# Editing a minibinder against an ArsR family transcriptional regulator

Target, an ArsR family transcriptional regulator: MAHETPSERTETVATPERRRVIAGLADGTVETVADLQVRGRADEIAAKLRETHLPALEEAGYIEWNREEGTINPGPNFEEAGDHVADLPDPDGEPADD

Starting minibinder: SNMTKEERIEIIVNEIMDYVKELIEEDLSEEETREFAERVRKSLSKKTQEAILDYVVNGSEEGRDEGSFEIFRTIKKILKAQ

Predicted starting complex, target first:
Amino acid sequence: MAHETPSERTETVATPERRRVIAGLADGTVETVADLQVRGRADEIAAKLRETHLPALEEAGYIEWNREEGTINPGPNFEEAGDHVADLPDPDGEPADD
Amino acid sequence: SNMTKEERIEIIVNEIMDYVKELIEEDLSEEETREFAERVRKSLSKKTQEAILDYVVNGSEEGRDEGSFEIFRTIKKILKAQ
């Protein structure tokens, strides 16, 4: 669930959508907004990314977003973003045991 | 409720098979698709597999979003490594 404005300033990467941007850039699976879309909600997710999430990440220096080309790249503070994601209360877990 | 581990795995694999069919250009047999989906499932975190299950069983929108993203990302990684 997205945070309200004051919480967003203190937990810039806590939002699932923002965590996914950081994770995808780190492993090279994300280059554009289209790479971040989820099945069945493409237009809604793309709008929220462009209106809210990417601007917030860009302002923090975590990404560089070329709006003309539509490309997303790590920004000057990208390593810091990865550290914040790793410190969240519910980090990605180990692969499932089967 | 009290689903078995096998039943949970089957639900998750069936969901992933739809993604495999969408992203893989080759005409895979049903068995090949299932095998690929199982590779994807094994690569997913426990959290992600639980999210997929929560979506399929309970209709969780958060589960769909998390599951969908991670499934696509994992498929891309497997294909890129080939």
């Amino acid at each position: 669930m997205a945070h309200e404005t004051p919480s967003e300033r203190t937990e810039t990467v806590a939002t699932p959508e923002r965590r996914r941007v950081i994770a995808g850039l780190a492993d090279g699976t994300v280059e554009t907004v289209a790479d971040l879309q989820v099945r069945g909600r493409a237009d809604e997710i793309a709008a929220k990314l462009r209106e809210t999430h990417l601007p917030a990440l860009e302002e923090a220096g975590y990404i560089e977003w070329n709006r003309e080309e539509g490309t997303i790249n790590p920004g000057p503070n990208f390593e810091e973003a990865g550290d914040h994601v790793a410190d969240l209360p519910d980090p990605d877990g180990e692969p499932a045991d089967d | 409720s009290n689903m078995t581990k096998e039943e949970r795995i089957e639900i998750i694999v069936n969901e992933i098979m739809d993604y495999v069919k969408e992203l893989i250009e080759e005409d895979l047999s049903e068995e090949e698709t299932r095998e690929f989906a199982e590779r994807v499932r094994k690569s997913l975190s426990k959290k992600t597999q639980e999210a997929i299950l929560d979506y399929v069983v309970n209709g969780s929108e958060e589960g769909r979003d998390e599951g969908s993203f991670e499934i696509f990302r994992t498929i891309k990684k497997i294909l890129k490594a080939q």

All structures here are predicted, and every binding outcome is computed from them rather than measured.

## 1. K5E and K76L

The edits replace binder Lys5 in helix 1 and Lys76 in helix 4. Neither has assignable contacts, because the starting design cannot be placed reliably on the target. The pair is a predicted loss for binding. The variant cannot be placed either, so contacts offer no explanation, and the start remains the working design.

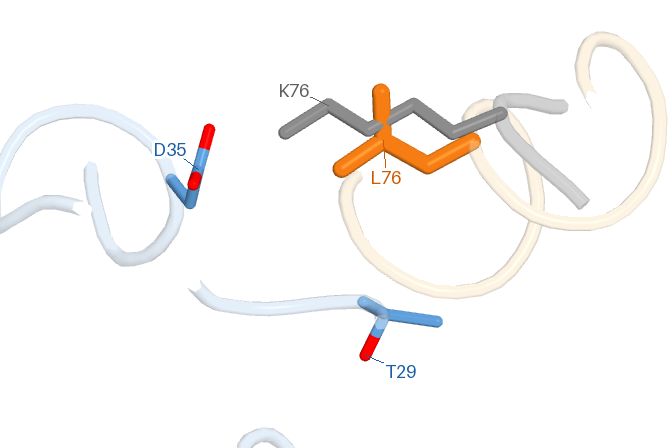
K76L near target Thr29 and Asp35, with the old side chain gray, the new one orange and target residues blue. Only one of the repeated predictions is pictured each time, with dashes for its possible hydrogen bonds; the text goes by what most predictions agree on, which may be fewer bonds.

## 2. R41I, K46N, R64Q and F69W

These change binder Arg41 in helix 2, Lys46 in helix 3, and Arg64 and Phe69 in helix 4, all without known partners. Of the working design and this variant, the better predicted binder is the variant.

A defined complex emerges. Binder Trp69 lies against target Arg20 and Leu36, Gln64 against target Arg39, and Asn46 against target Pro95, while Ile41 makes no lasting contact. The larger ring may bury more surface, and shedding positive charge may ease the approach to the target's arginines, but no edit is isolated. All four carry forward.

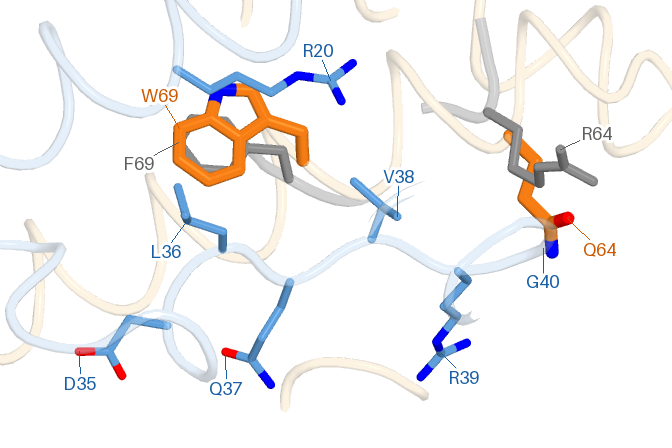
F69W and R64Q with target Arg20, Leu36, Arg39 and their neighbors.

## 3. K5R and W69F

Binder Lys5 hydrogen-bonds to the backbone of target Asp98, and Trp69 rests on target Arg20 and Leu36. The takeaway for K5R with W69F is that predicted binding deteriorates.

Arg5 finds no stable partner, and Phe69 keeps only Arg20. Binder Asp65 also loses its salt bridge to Arg20. The smaller ring probably spans this patch less well, though K5R may share the cost.

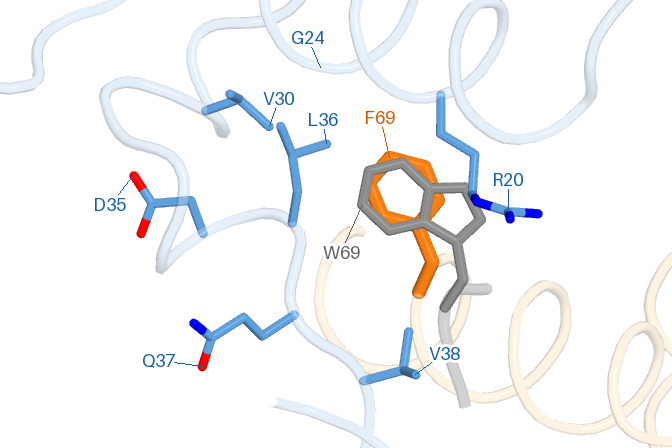
W69F among target residues including Arg20, Gly24 and Leu36.

## 4. I41R and W69F

Both edits restore starting residues, replacing binder Ile41, which has no regular partner, and Trp69, which covers target Arg20 and Leu36. Following them, the target is expected to be bound far worse than by the working design.

The complex becomes uncertain. The drop exceeds that of variant 3, which shares W69F, hinting that binder position 41 matters indirectly.

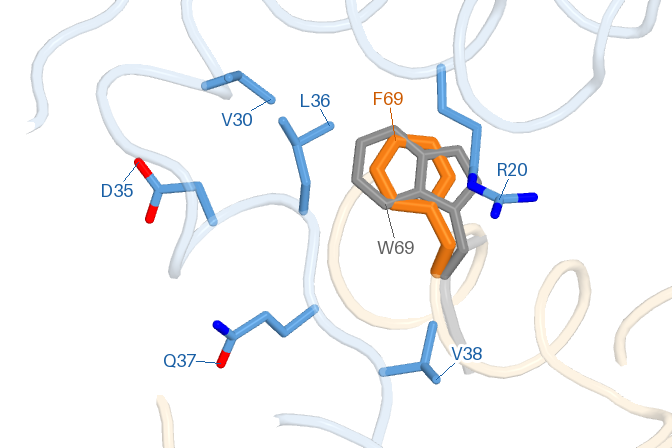
W69F beside target Arg20, Val30 and Leu36.

## 5. S43Q, N46K, Q64R and W69F

Binder Ser43 in helix 2 has no consistent contact, while Asn46 touches target Pro95, Gln64 target Arg39, and Trp69 target Arg20 and Leu36. The set is a computed loss for binding.

No dependable placement remains. An arginine at binder position 64 could repel target Arg39, adding to any cost of the smaller ring.

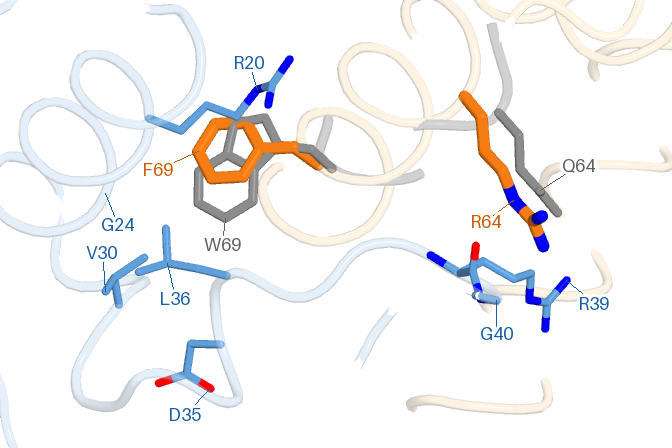
W69F and Q64R near target Arg20, Leu36 and Arg39.

## 6. N46P and S68D

Binder Asn46 meets target Pro95. Ser68 in helix 4 sits against target Val38 and Arg39, hydrogen-bonding to the latter's backbone. Between the working design and this variant, the predictions favor the working design by far.

The variant has no clear binding position. Proline may disturb helix 3, and aspartate may be costly to bury beside a valine.

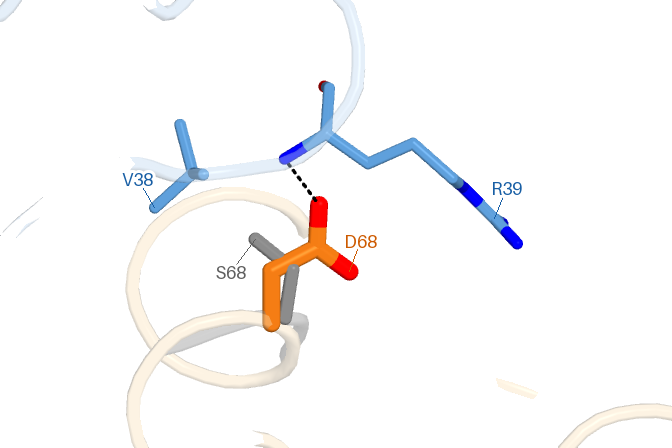
S68D next to target Val38 and Arg39.

## 7. E22D and E66T

Binder Glu22 in helix 1 forms a salt bridge with target Arg39, and Glu66 in helix 4 grazes target Arg20. The upshot of shortening both is that modelled binding weakens.

Asp22 and Thr66 preserve those contacts. Elsewhere, new packing appears on target Arg41 and Val30, but binder Asp65, Lys76 and Lys80 lose links to target Arg20, Gln37 and Gly28, respectively. The cost may lie in this rearrangement.

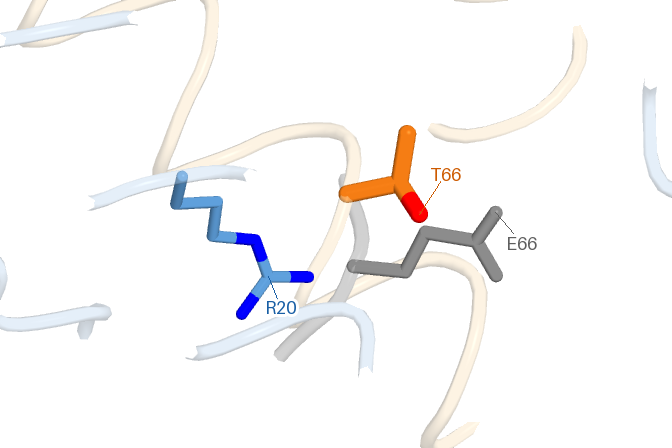
E66T alongside target Arg20.

## 8. Y19E and S68I

Binder Tyr19 in helix 1 leans on target Arg39, and Ser68 contacts target Val38 and Arg39. After these edits, the target is predicted to be bound much less well than by the working design.

The docking is too uncertain to show contacts. Losing the aromatic ring could be responsible, as could putting a β-branched isoleucine into helix 4.

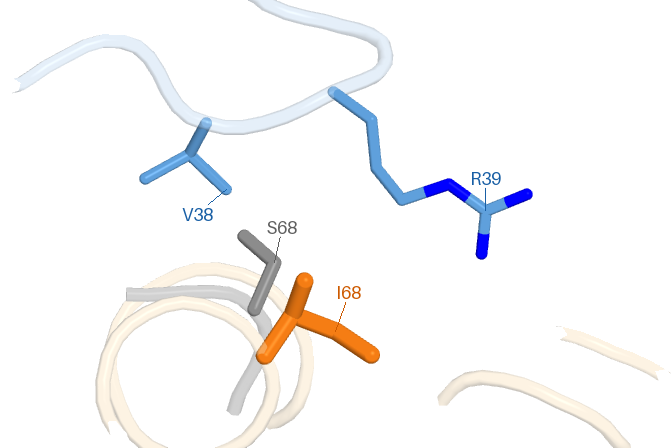
S68I with target Val38 and Arg39.

## 9. K5G, E22R, K42V and W69Y

Binder Lys5 reaches target Asp98, Glu22 pairs with target Arg39, and Trp69 covers target Arg20 and Leu36. Lys42 in helix 2 has no settled partner. Together the edits are a large predicted loss for binding.

Again no reliable complex forms. Reversing the charge facing Arg39 is a plausible cause, though inseparable from the other edits.

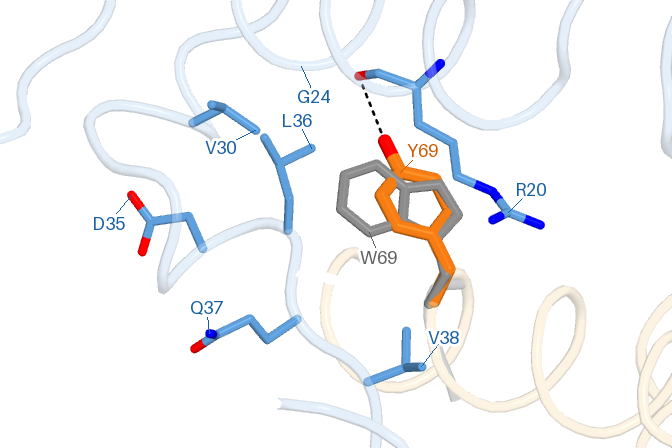
W69Y amid target residues including Arg20, Gly24 and Leu36.

## 10. S68L and F72K

Binder Ser68 touches target Val38 and bonds to the Arg39 backbone. A helical turn away, Phe72 lies across target Gln37, Val38 and Arg39. Of the working design and this variant, the far better modelled binder is the variant.

Leu68 gives up the hydrogen bond and nestles against Val38. Lys72 hydrogen-bonds to the backbone of target Ala34, Asp35 and Gln37. Binder Glu15 and Tyr19 gain polar links to target Arg39, and Glu61 meets target Arg41, although some contacts lapse, including Asp65's bridge to target Arg20.

Leucine likely suits the nonpolar valine, while lysine's ammonium group can cap carbonyls exposed at the end of a target helix. Both edits enter the working design.

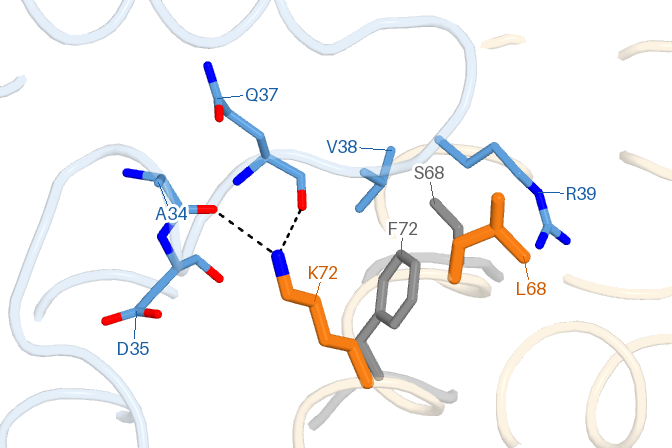
F72K and S68L with target Ala34, Asp35, Gln37, Val38 and Arg39.

## 11. N46K and L68D

Binder Asn46 now just brushes target Ala96, and Leu68 rests on target Val38. The takeaway for this pair is that predicted binding deteriorates sharply.

Lys46 holds no contact. Asp68 still touches Val38 and bonds to the target Arg39 backbone, but binder Tyr19 loses its own bond there, and Trp69 leaves target Leu36. The new hydrogen bond probably cannot repay placing a charge against valine, and N46K may contribute.

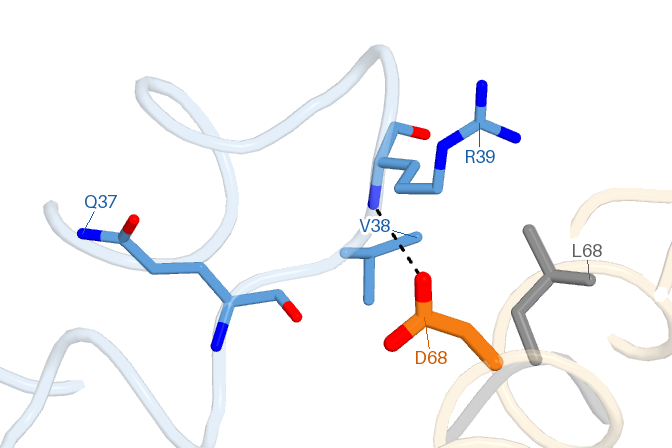
L68D beside target Gln37, Val38 and Arg39.

## 12. S45A, N46S, K76R and K80Q

Binder loop residue Ser45 skims target Pro91 and Asp92, as Asn46 does target Ala96. In helix 4, Lys76 engages target Thr29 and Asp35, and Lys80 bonds to the target Asp27 backbone. Following these edits, the target is expected to be bound about as well as before.

Ala45 and Ser46 lose the faint contacts. Arg76 retains the Thr29 packing and Asp35 salt bridge, and Gln80 bonds to the target Gly28 backbone instead. Similar interactions seem to substitute for the old ones. The edits are not kept.

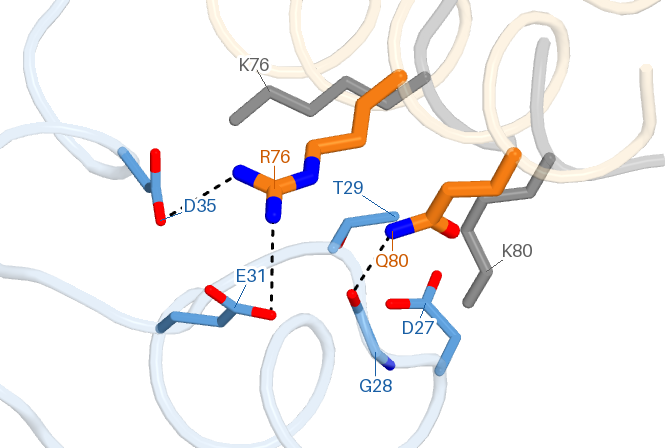
K76R and K80Q near target Asp27, Gly28, Thr29 and Asp35.

## 13. E66D and L68D

Binder Glu66 makes a salt bridge with target Arg20, and Leu68 covers target Val38. These edits are a modelled loss for binding.

Asp66 keeps the bridge. Asp68 again contacts Val38 and the target Arg39 backbone, while binder Tyr19 and Lys72 lose bonds to target Arg39 and Ala34, respectively. That makes L68D the likelier cause.

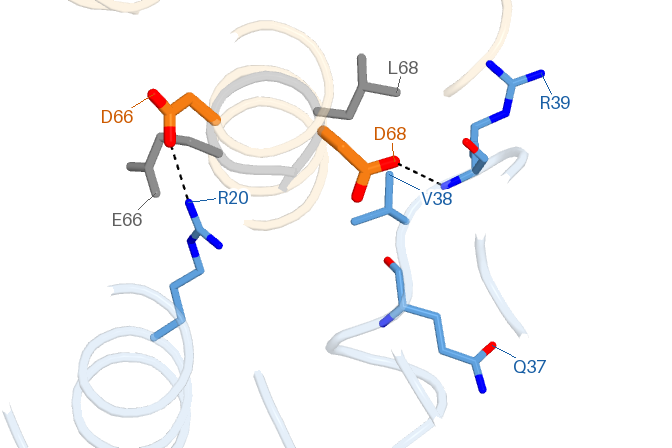
L68D and E66D with target Arg20, Val38 and Arg39.

## 14. E38K, N46K, S60N and L68S

Binder Glu38 in helix 2 and Ser60 in a loop lack persistent contacts. Asn46 grazes target Ala96, and Leu68 meets target Val38. Of the two designs, the working design is predicted to bind far better.

Among the new residues only Ser68 engages, regaining its former contacts with Val38 and target Arg39. Binder Glu15 and Tyr19 lose their polar links to Arg39, and Glu61 its bridge to target Arg41. Since Lys72 is still present, leucine may matter in its own right, though the accompanying edits cloud this.

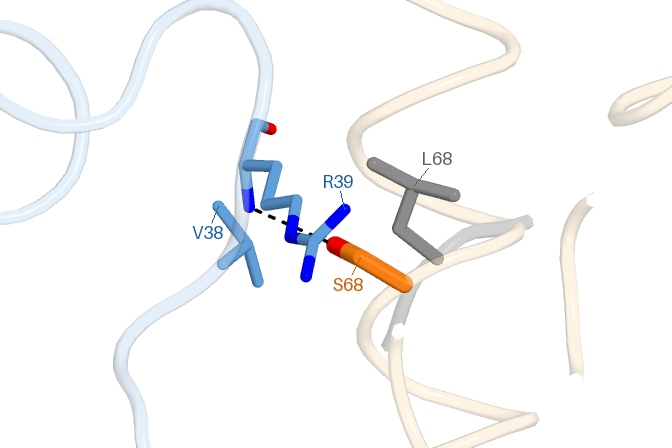
L68S against target Val38 and Arg39.

## 15. N46R and L68D

Binder Asn46 lightly touches target Ala96, and Leu68 sits on target Val38. The upshot here is that computed binding falls steeply.

Arg46 finds no partner, and Asp68 repeats its earlier contacts, while binder Tyr19 and Lys72 lose bonds to target Arg39 and Asp35, respectively. Comparing variants 11, 13 and 15 suggests that positive charge at position 46 adds a penalty, which the contacts do not explain.

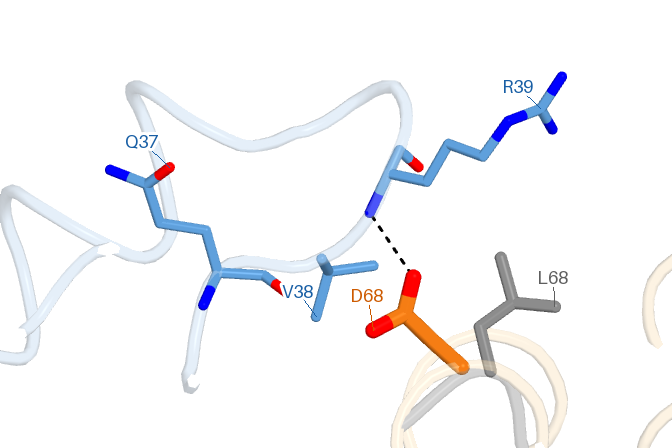
L68D facing target Gln37, Val38 and Arg39.

## 16. M3R, E15W, Y19W and D65W

Binder Met3, in a loop, has no stable contact. Glu15 and Tyr19 in helix 1 hold target Arg39, and Asp65 in helix 4 pairs with target Arg41. With these edits, the target is predicted to be bound far worse than by the working design.

Arg3 stays unengaged. Trp15 and Trp19 both lie on Arg39, and Trp65 reaches target Glu17, Leu36, Val38 and Ile45. However, the salt bridges from positions 15 and 65 vanish, as do the links from binder Glu22 and Gln64 to Arg39. Aromatic bulk appears a poor substitute for charge pairing.

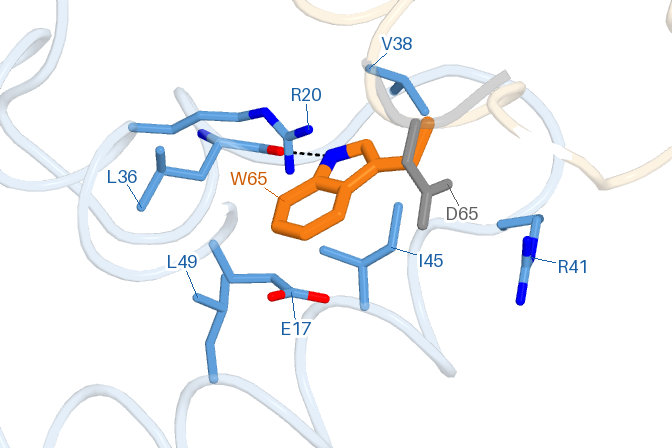
D65W among target residues including Glu17, Val38, Arg41 and Ile45.

## The resulting design and what the target wants

The best design is variant 10, which carries R41I, K46N, R64Q, S68L, F69W and F72K and is predicted to bind far better than the start.

Final sequence: SNMTKEERIEIIVNEIMDYVKELIEEDLSEEETREFAERVIKSLSNKTQEAILDYVVNGSEEGQDEGLWEIKRTIKKILKAQ

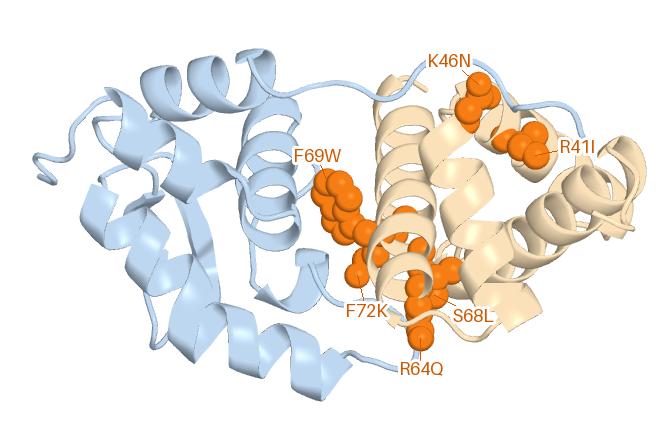
The whole final complex, with the target pale blue, the binder pale orange and side chains that differ from the start as orange spheres.

The predictions favor an interface centered on binder helix 4: leucine at 68 against target Val38, tryptophan at 69 across target Arg20, Gly24 and Leu36, and lysine at 72 bonding to the backbone of target Ala34, Asp35 and Gln37. Because edits always come in groups, each preference is an inference.

Around this center, they favor acidic partners for the target's arginines: Glu15 and Glu22 for Arg39, Glu61 and Asp65 for Arg41, and Glu66 for Arg20. Binder Tyr19 and Gln64 add hydrogen bonds to the Arg39 backbone. Farther along helix 4, basic Arg73 and Lys76 pair with target Asp27 and Asp35, and arginine at 76 with glutamine at 80 appears tolerated.

The predictions disfavor variants with aspartate or serine in place of Leu68, a smaller ring at 69, positive charge at binder positions 22, 41, 46 or 64, or tryptophans replacing the residues that hold the target's arginines.